# Refining a nanobody against a cysteine methyltransferase

The target is a cysteine methyltransferase from Flavobacteriales.

Target sequence: MIIPIVQTKSEIANSIKKDLILEVELNGKMKFDQILDIINQKMGICYRLLNANVEYIDGNNFGSFQLRIYATHEESQQVEFFLNKNKLLNTTVEYTCRKYS

Starting nanobody, numbered sequentially rather than by an antibody scheme: QVQLVESGGGLVQAGDSLRVSCAGSGFTSSPPAMGWFRQAPGKEREFVASIDDNGYPLYADSVRGRFTISRDNAESMMYLQMNSLKPEDTAVYYCAALLDEYVLRIRPENYDYWGQGTQVTVSS

All structures and outcomes described here are computed predictions, plausible but not verified by measurement.

## Round 1

The combination D53Y, V103G, R105P and E109R underperforms the starting design in silico. Originally, Asp53 in CDR2 forms a salt bridge with target Lys85, while Val103 and Arg105 in CDR3 make backbone hydrogen bonds to target Gln78. The mutant has no reliable pose. Flexible glycine and restrictive proline may each unsettle that backbone.

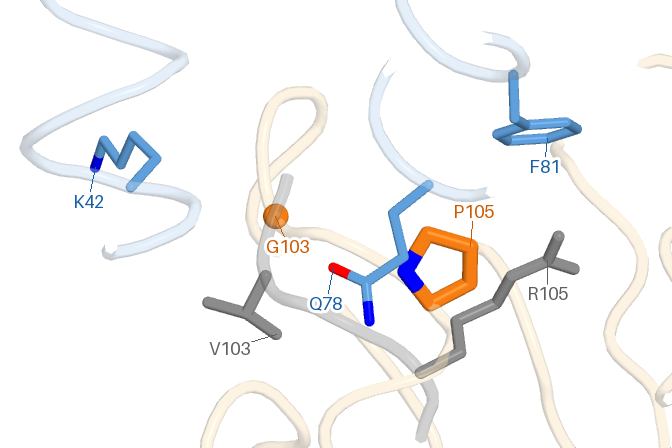
R105P and V103G near target Lys42, Gln78 and Phe81, with old side chains gray, new ones orange and target residues blue. Each close-up shows one of several predicted models, with close polar atoms joined by dashes; the text follows the consensus of the predictions, so the two can differ.

## Round 2

With D53Y, P57T, V103L and R105P, predicted affinity decreases from the start. Binder Pro57 only grazes target Phe81, and leucine keeps position 103 hydrophobic, yet the complex is again uncertain. Pro105 remains a suspect, since proline has no backbone NH to donate.

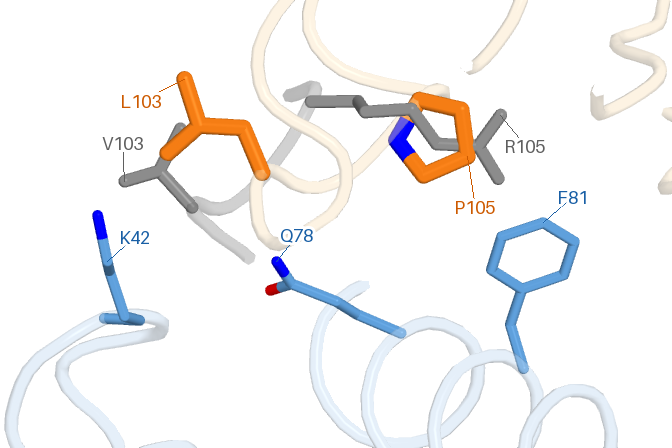
R105P and V103L beside target Lys42, Gln78 and Phe81.

## Round 3

The CDR2 pair D53W and Y56F is disfavored by the calculation. Bulky tryptophan replaces the aspartate paired with target Lys85, and binder Tyr56, which has no consistent contact, loses its hydroxyl. Without a dependable pose, the cause is unclear.

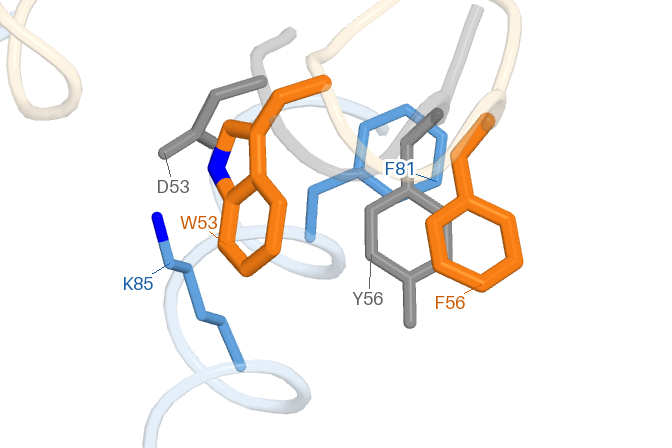
Y56F and D53W beside target Phe81 and Lys85.

## Round 4

A variant carrying Y59R, V103W, L104W and R105L is expected to be a weaker binder than the start. Binder Leu104 originally rests against target Met43, Glu75 and Gln78. Adjacent tryptophans may overcrowd this helical surface, although the mutant cannot be placed with confidence.

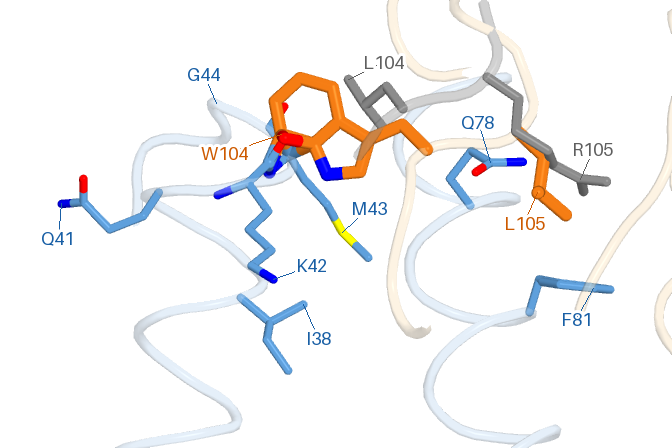
L104W and R105L near target Lys42, Met43, Gln78 and Phe81.

## Round 5

Together, I106F and E109R in CDR3 are inferior by the score, so the starting design remains the current lead. Binder Ile106 lies against target Glu74, whereas Glu109 has no regular partner. No clear pose emerges to distinguish the effect of the larger ring from that of the reversed charge.

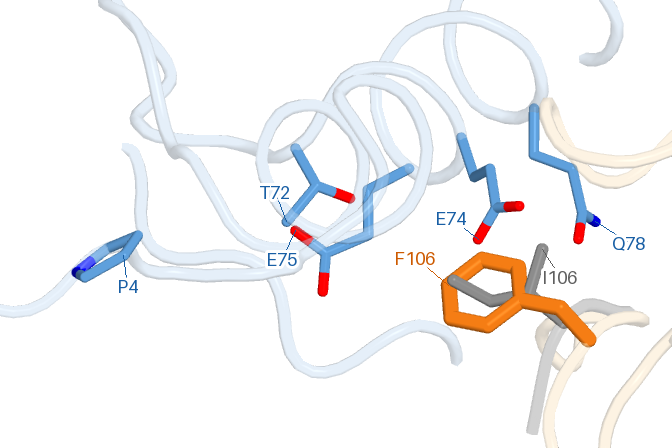
I106F near target Glu74, Glu75 and Gln78.

## Round 6

With D52L, G55E, Y56F and R105Y, predicted affinity increases greatly, and this variant becomes the current lead. The binder shifts, and two previously unengaged CDR2 positions join the interface: Leu52 meets target Lys85, and Phe56 meets target Phe81 and Lys85. These less polar side chains plausibly suit the aromatic ring and the lysine's hydrocarbon stem.

Binder Glu55 has no lasting contact. Tyr105 preserves the arginine's packing and backbone hydrogen bond with target Gln78, although Leu104 loses touch with that residue. No single mutation can be credited with the gain.

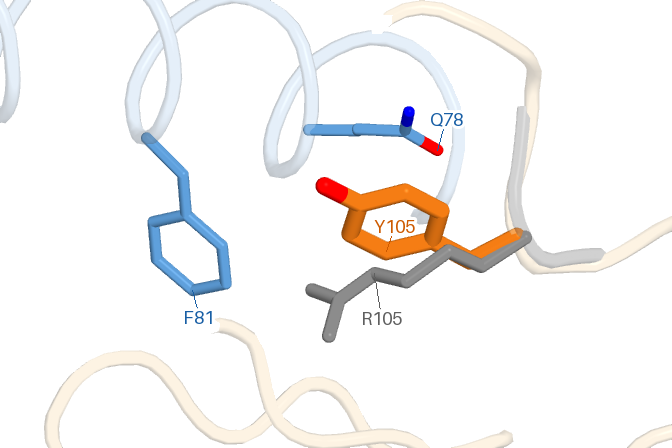
R105Y beside target Gln78 and Phe81.

## Round 7

Adding D53Y and Y105V gives a design that outperforms the current lead in silico, and both mutations are carried forward. Tyr53 trades the aspartate's salt bridge for packing against target Phe81 and Lys85. Val105 retains both interactions with target Gln78, which suggests that they need no large side chain.

As the pose shifts, binder Leu52 and Glu55 reach target Phe81, and Glu55 replaces Glu101 as the salt-bridge partner of target Lys85. Binder Phe56 leaves that lysine, and Leu58 leaves Phe81. D53Y also appears in the disfavored variants of rounds 1 and 2, so a poor combination does not rule out each of its members.

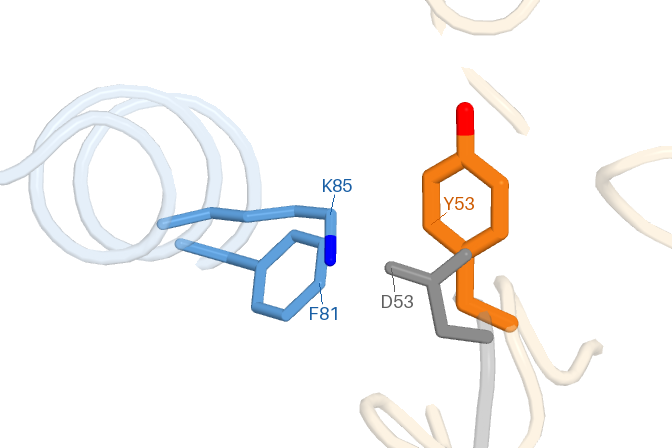
D53Y beside target Phe81 and Lys85.

## Round 8

The pair Y53I and E55Q is strongly disfavored by the calculation. Neither new residue holds a contact, so their packing on target Phe81 and their interactions with target Lys85 disappear. In the shifted pose, binder Phe56 also loses target Gln77 and Gln78. Binder Asn54 reaches Phe81 and Glu101 regains its salt bridge, but these apparently cannot replace the lost ring and charge.

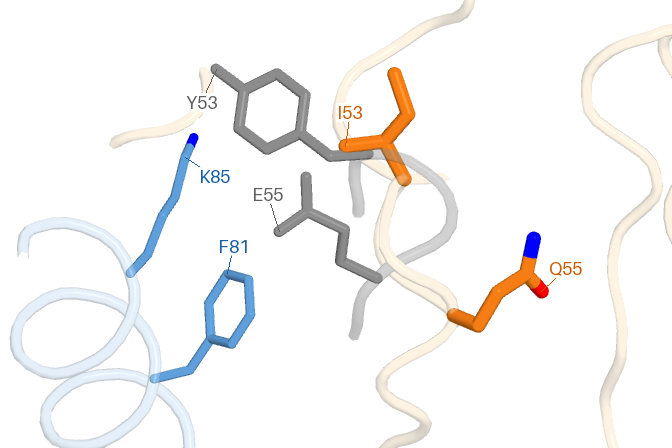
Y53I and E55Q beside target Phe81 and Lys85.

## Round 9

Predicted affinity decreases sharply with L52R, Y53H, F56L and L58Y. In the current lead, the first three positions all touch target Phe81, and Leu58 lies against target Glu74 and Gln77. The variant has no credible pose. It may disrupt the hydrophobic cluster while bringing a positive charge near target Lys85.

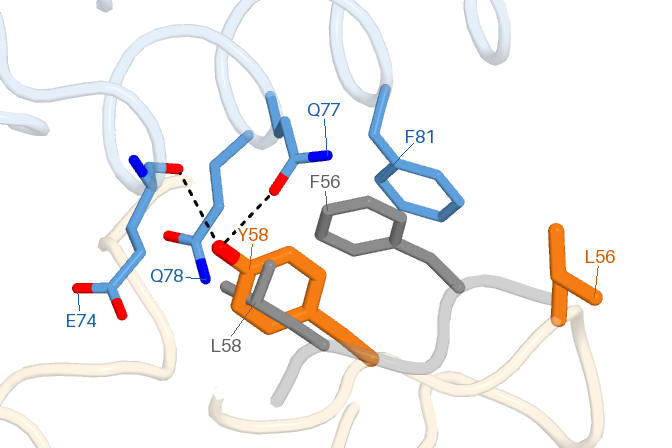
L58Y and F56L near target Glu74, Gln77, Gln78 and Phe81.

## Round 10

The set L58F, Y59F, V105K and R107N is far inferior by the score. Binder Arg107 normally forms a salt bridge with target Glu75 and a hydrogen bond to the backbone of target Met43. Short, neutral asparagine cannot supply that bridge, which may contribute, though the mutant's placement is unresolved.

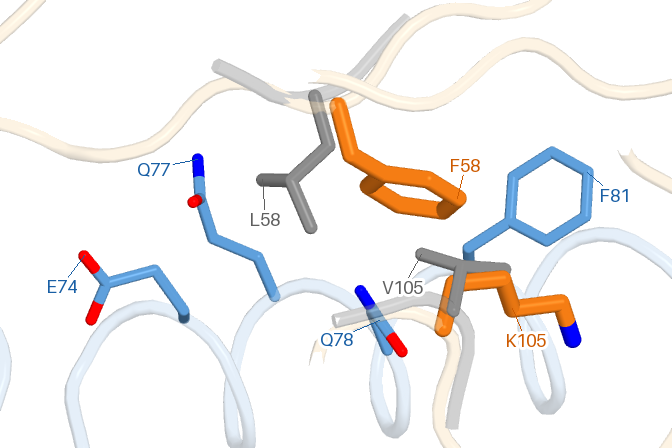
L58F and V105K near target Glu74, Gln77, Gln78 and Phe81.

## Round 11

Introducing Y53H, L58F, V103T and I106F is expected to give a much weaker binder. His53 loses the tyrosine's contacts with target Phe81 and Lys85, and binder Glu55 disengages from both. Thr103 keeps its backbone hydrogen bond but no longer leans on target Lys42. Phe58 touches target Gln77 and Gln78 instead of Glu74 and Gln77, while Phe106 stays against Glu74. The loosened CDR2 patch is a plausible contributor, as in round 8.

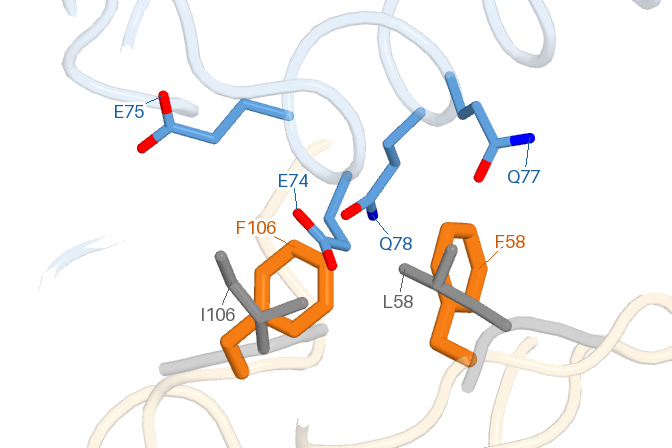
L58F and I106F near target Glu74, Glu75, Gln77 and Gln78.

## Round 12

The variant with E55Q, D100E, V103N and V105Q underperforms by a wide margin in silico. It neutralizes the partner of target Lys85, lengthens the acid paired with target Lys42, and replaces both valines beside target Gln78 with polar amides. Any of these could matter, and there is no trustworthy pose to separate them.

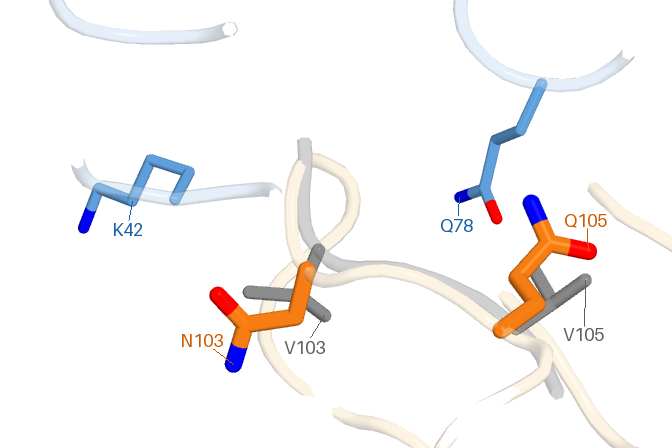
V103N and V105Q beside target Lys42 and Gln78.

## Round 13

With E55R and L58F, predicted affinity falls steeply. Arg55 loses the glutamate's packing on target Phe81 and its salt bridge to target Lys85, which may now repel it. Phe58 again reaches target Gln78 as binder Phe56 loses it, hinting that the rings compete for space. A new salt bridge between binder Arg64 and target Glu74 evidently does not compensate.

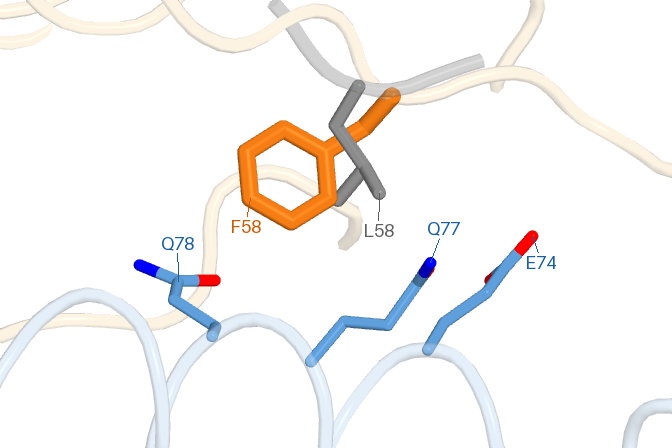
L58F near target Glu74, Gln77 and Gln78.

## Round 14

The calculation heavily disfavors Y53D, F56Y, V103G and V105P. The first two restore more polar starting residues beside target Phe81. The others repeat the backbone changes of round 1 beside target Gln78. Both regions may suffer, but no convincing complex is available to show how.

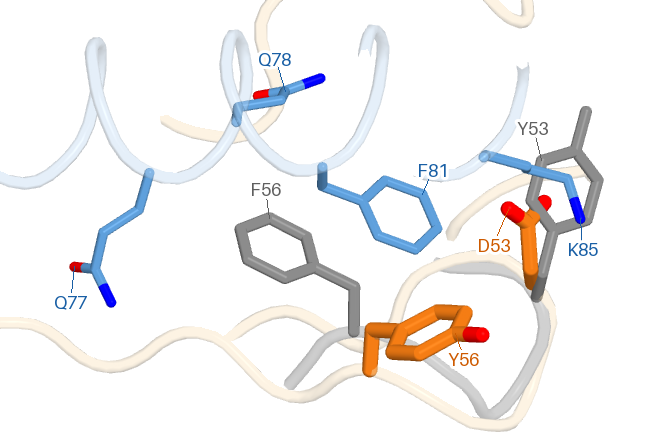
F56Y and Y53D, with the variant laid onto the earlier design's pose, near target Gln77, Gln78, Phe81 and Lys85.

## Round 15

A much weaker binder is expected from Y53I, L58T, L104P and R107K. Proline could distort CDR3 where Leu104 fits against target Met43, Glu75 and Gln78. Lys107 keeps the positive charge but lacks arginine's branched hydrogen-bonding group, and CDR2 again loses its Tyr53 ring. The pose is uncertain, so these explanations are tentative.

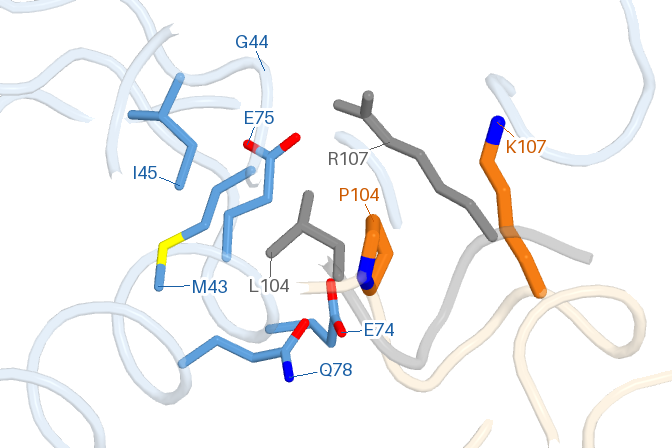
L104P and R107K near target Met43, Glu74, Glu75 and Gln78.

## Round 16

Y53E with L104Y is far inferior to the current lead by the score. Glutamate removes a ring that rests on target Phe81 and Lys85, and tyrosine may be too large for the leucine's place beside target Met43. The model finds no firm pose, and neither mutation is tested alone.

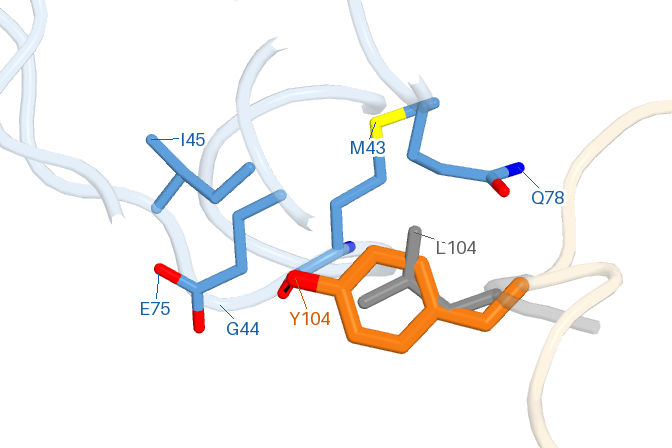
L104Y near target Met43, Gly44, Ile45, Glu75 and Gln78.

## The final design and what the target favors

The best design overall comes from round 7 and differs from the start by D52L, D53Y, G55E, Y56F and R105V. It far outperforms the starting nanobody in silico, with moderate confidence in its predicted interface.

Final sequence: QVQLVESGGGLVQAGDSLRVSCAGSGFTSSPPAMGWFRQAPGKEREFVASILYNEFPLYADSVRGRFTISRDNAESMMYLQMNSLKPEDTAVYYCAALLDEYVLVIRPENYDYWGQGTQVTVSS

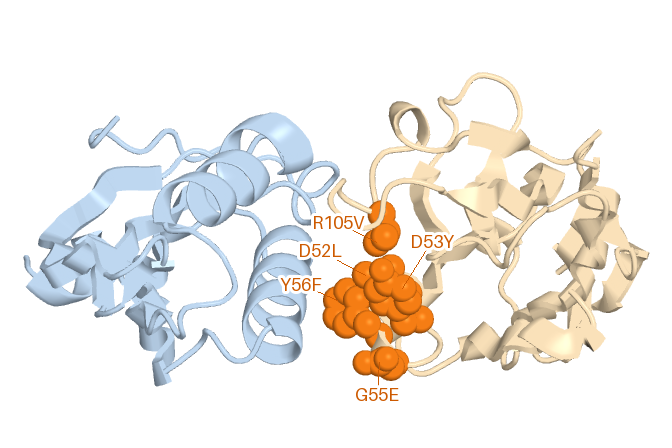
The final complex, with the target pale blue, the binder pale orange and the side chains that differ from the start as orange spheres.

In CDR2, the predictions favor a hydrophobic cluster around target Phe81, built from aliphatic Leu52 and aromatic Tyr53 and Phe56. Acidic Glu55 pairs with target Lys85, and Leu58 extends the packing to target Glu74 and Gln77.

In CDR3, they favor compact valines at 103 and 105, whose backbones hydrogen-bond to target Gln78, alongside aliphatic Leu104 and Ile106. Binder Tyr102, never varied here, covers target Ile38, Lys42 and Phe82. Complementary charges flank this stretch, with binder Asp100 facing target Lys42 and binder Arg107 facing target Glu75.

Because every round combines mutations, the cautions for individual positions are inferences. The predictions disfavor combinations that remove the ring at 53 or the acid at 55 from the assembled cluster, put aromatics at 58, 104 or 106, replace Arg107, or introduce glycine or proline into positions 103 to 105.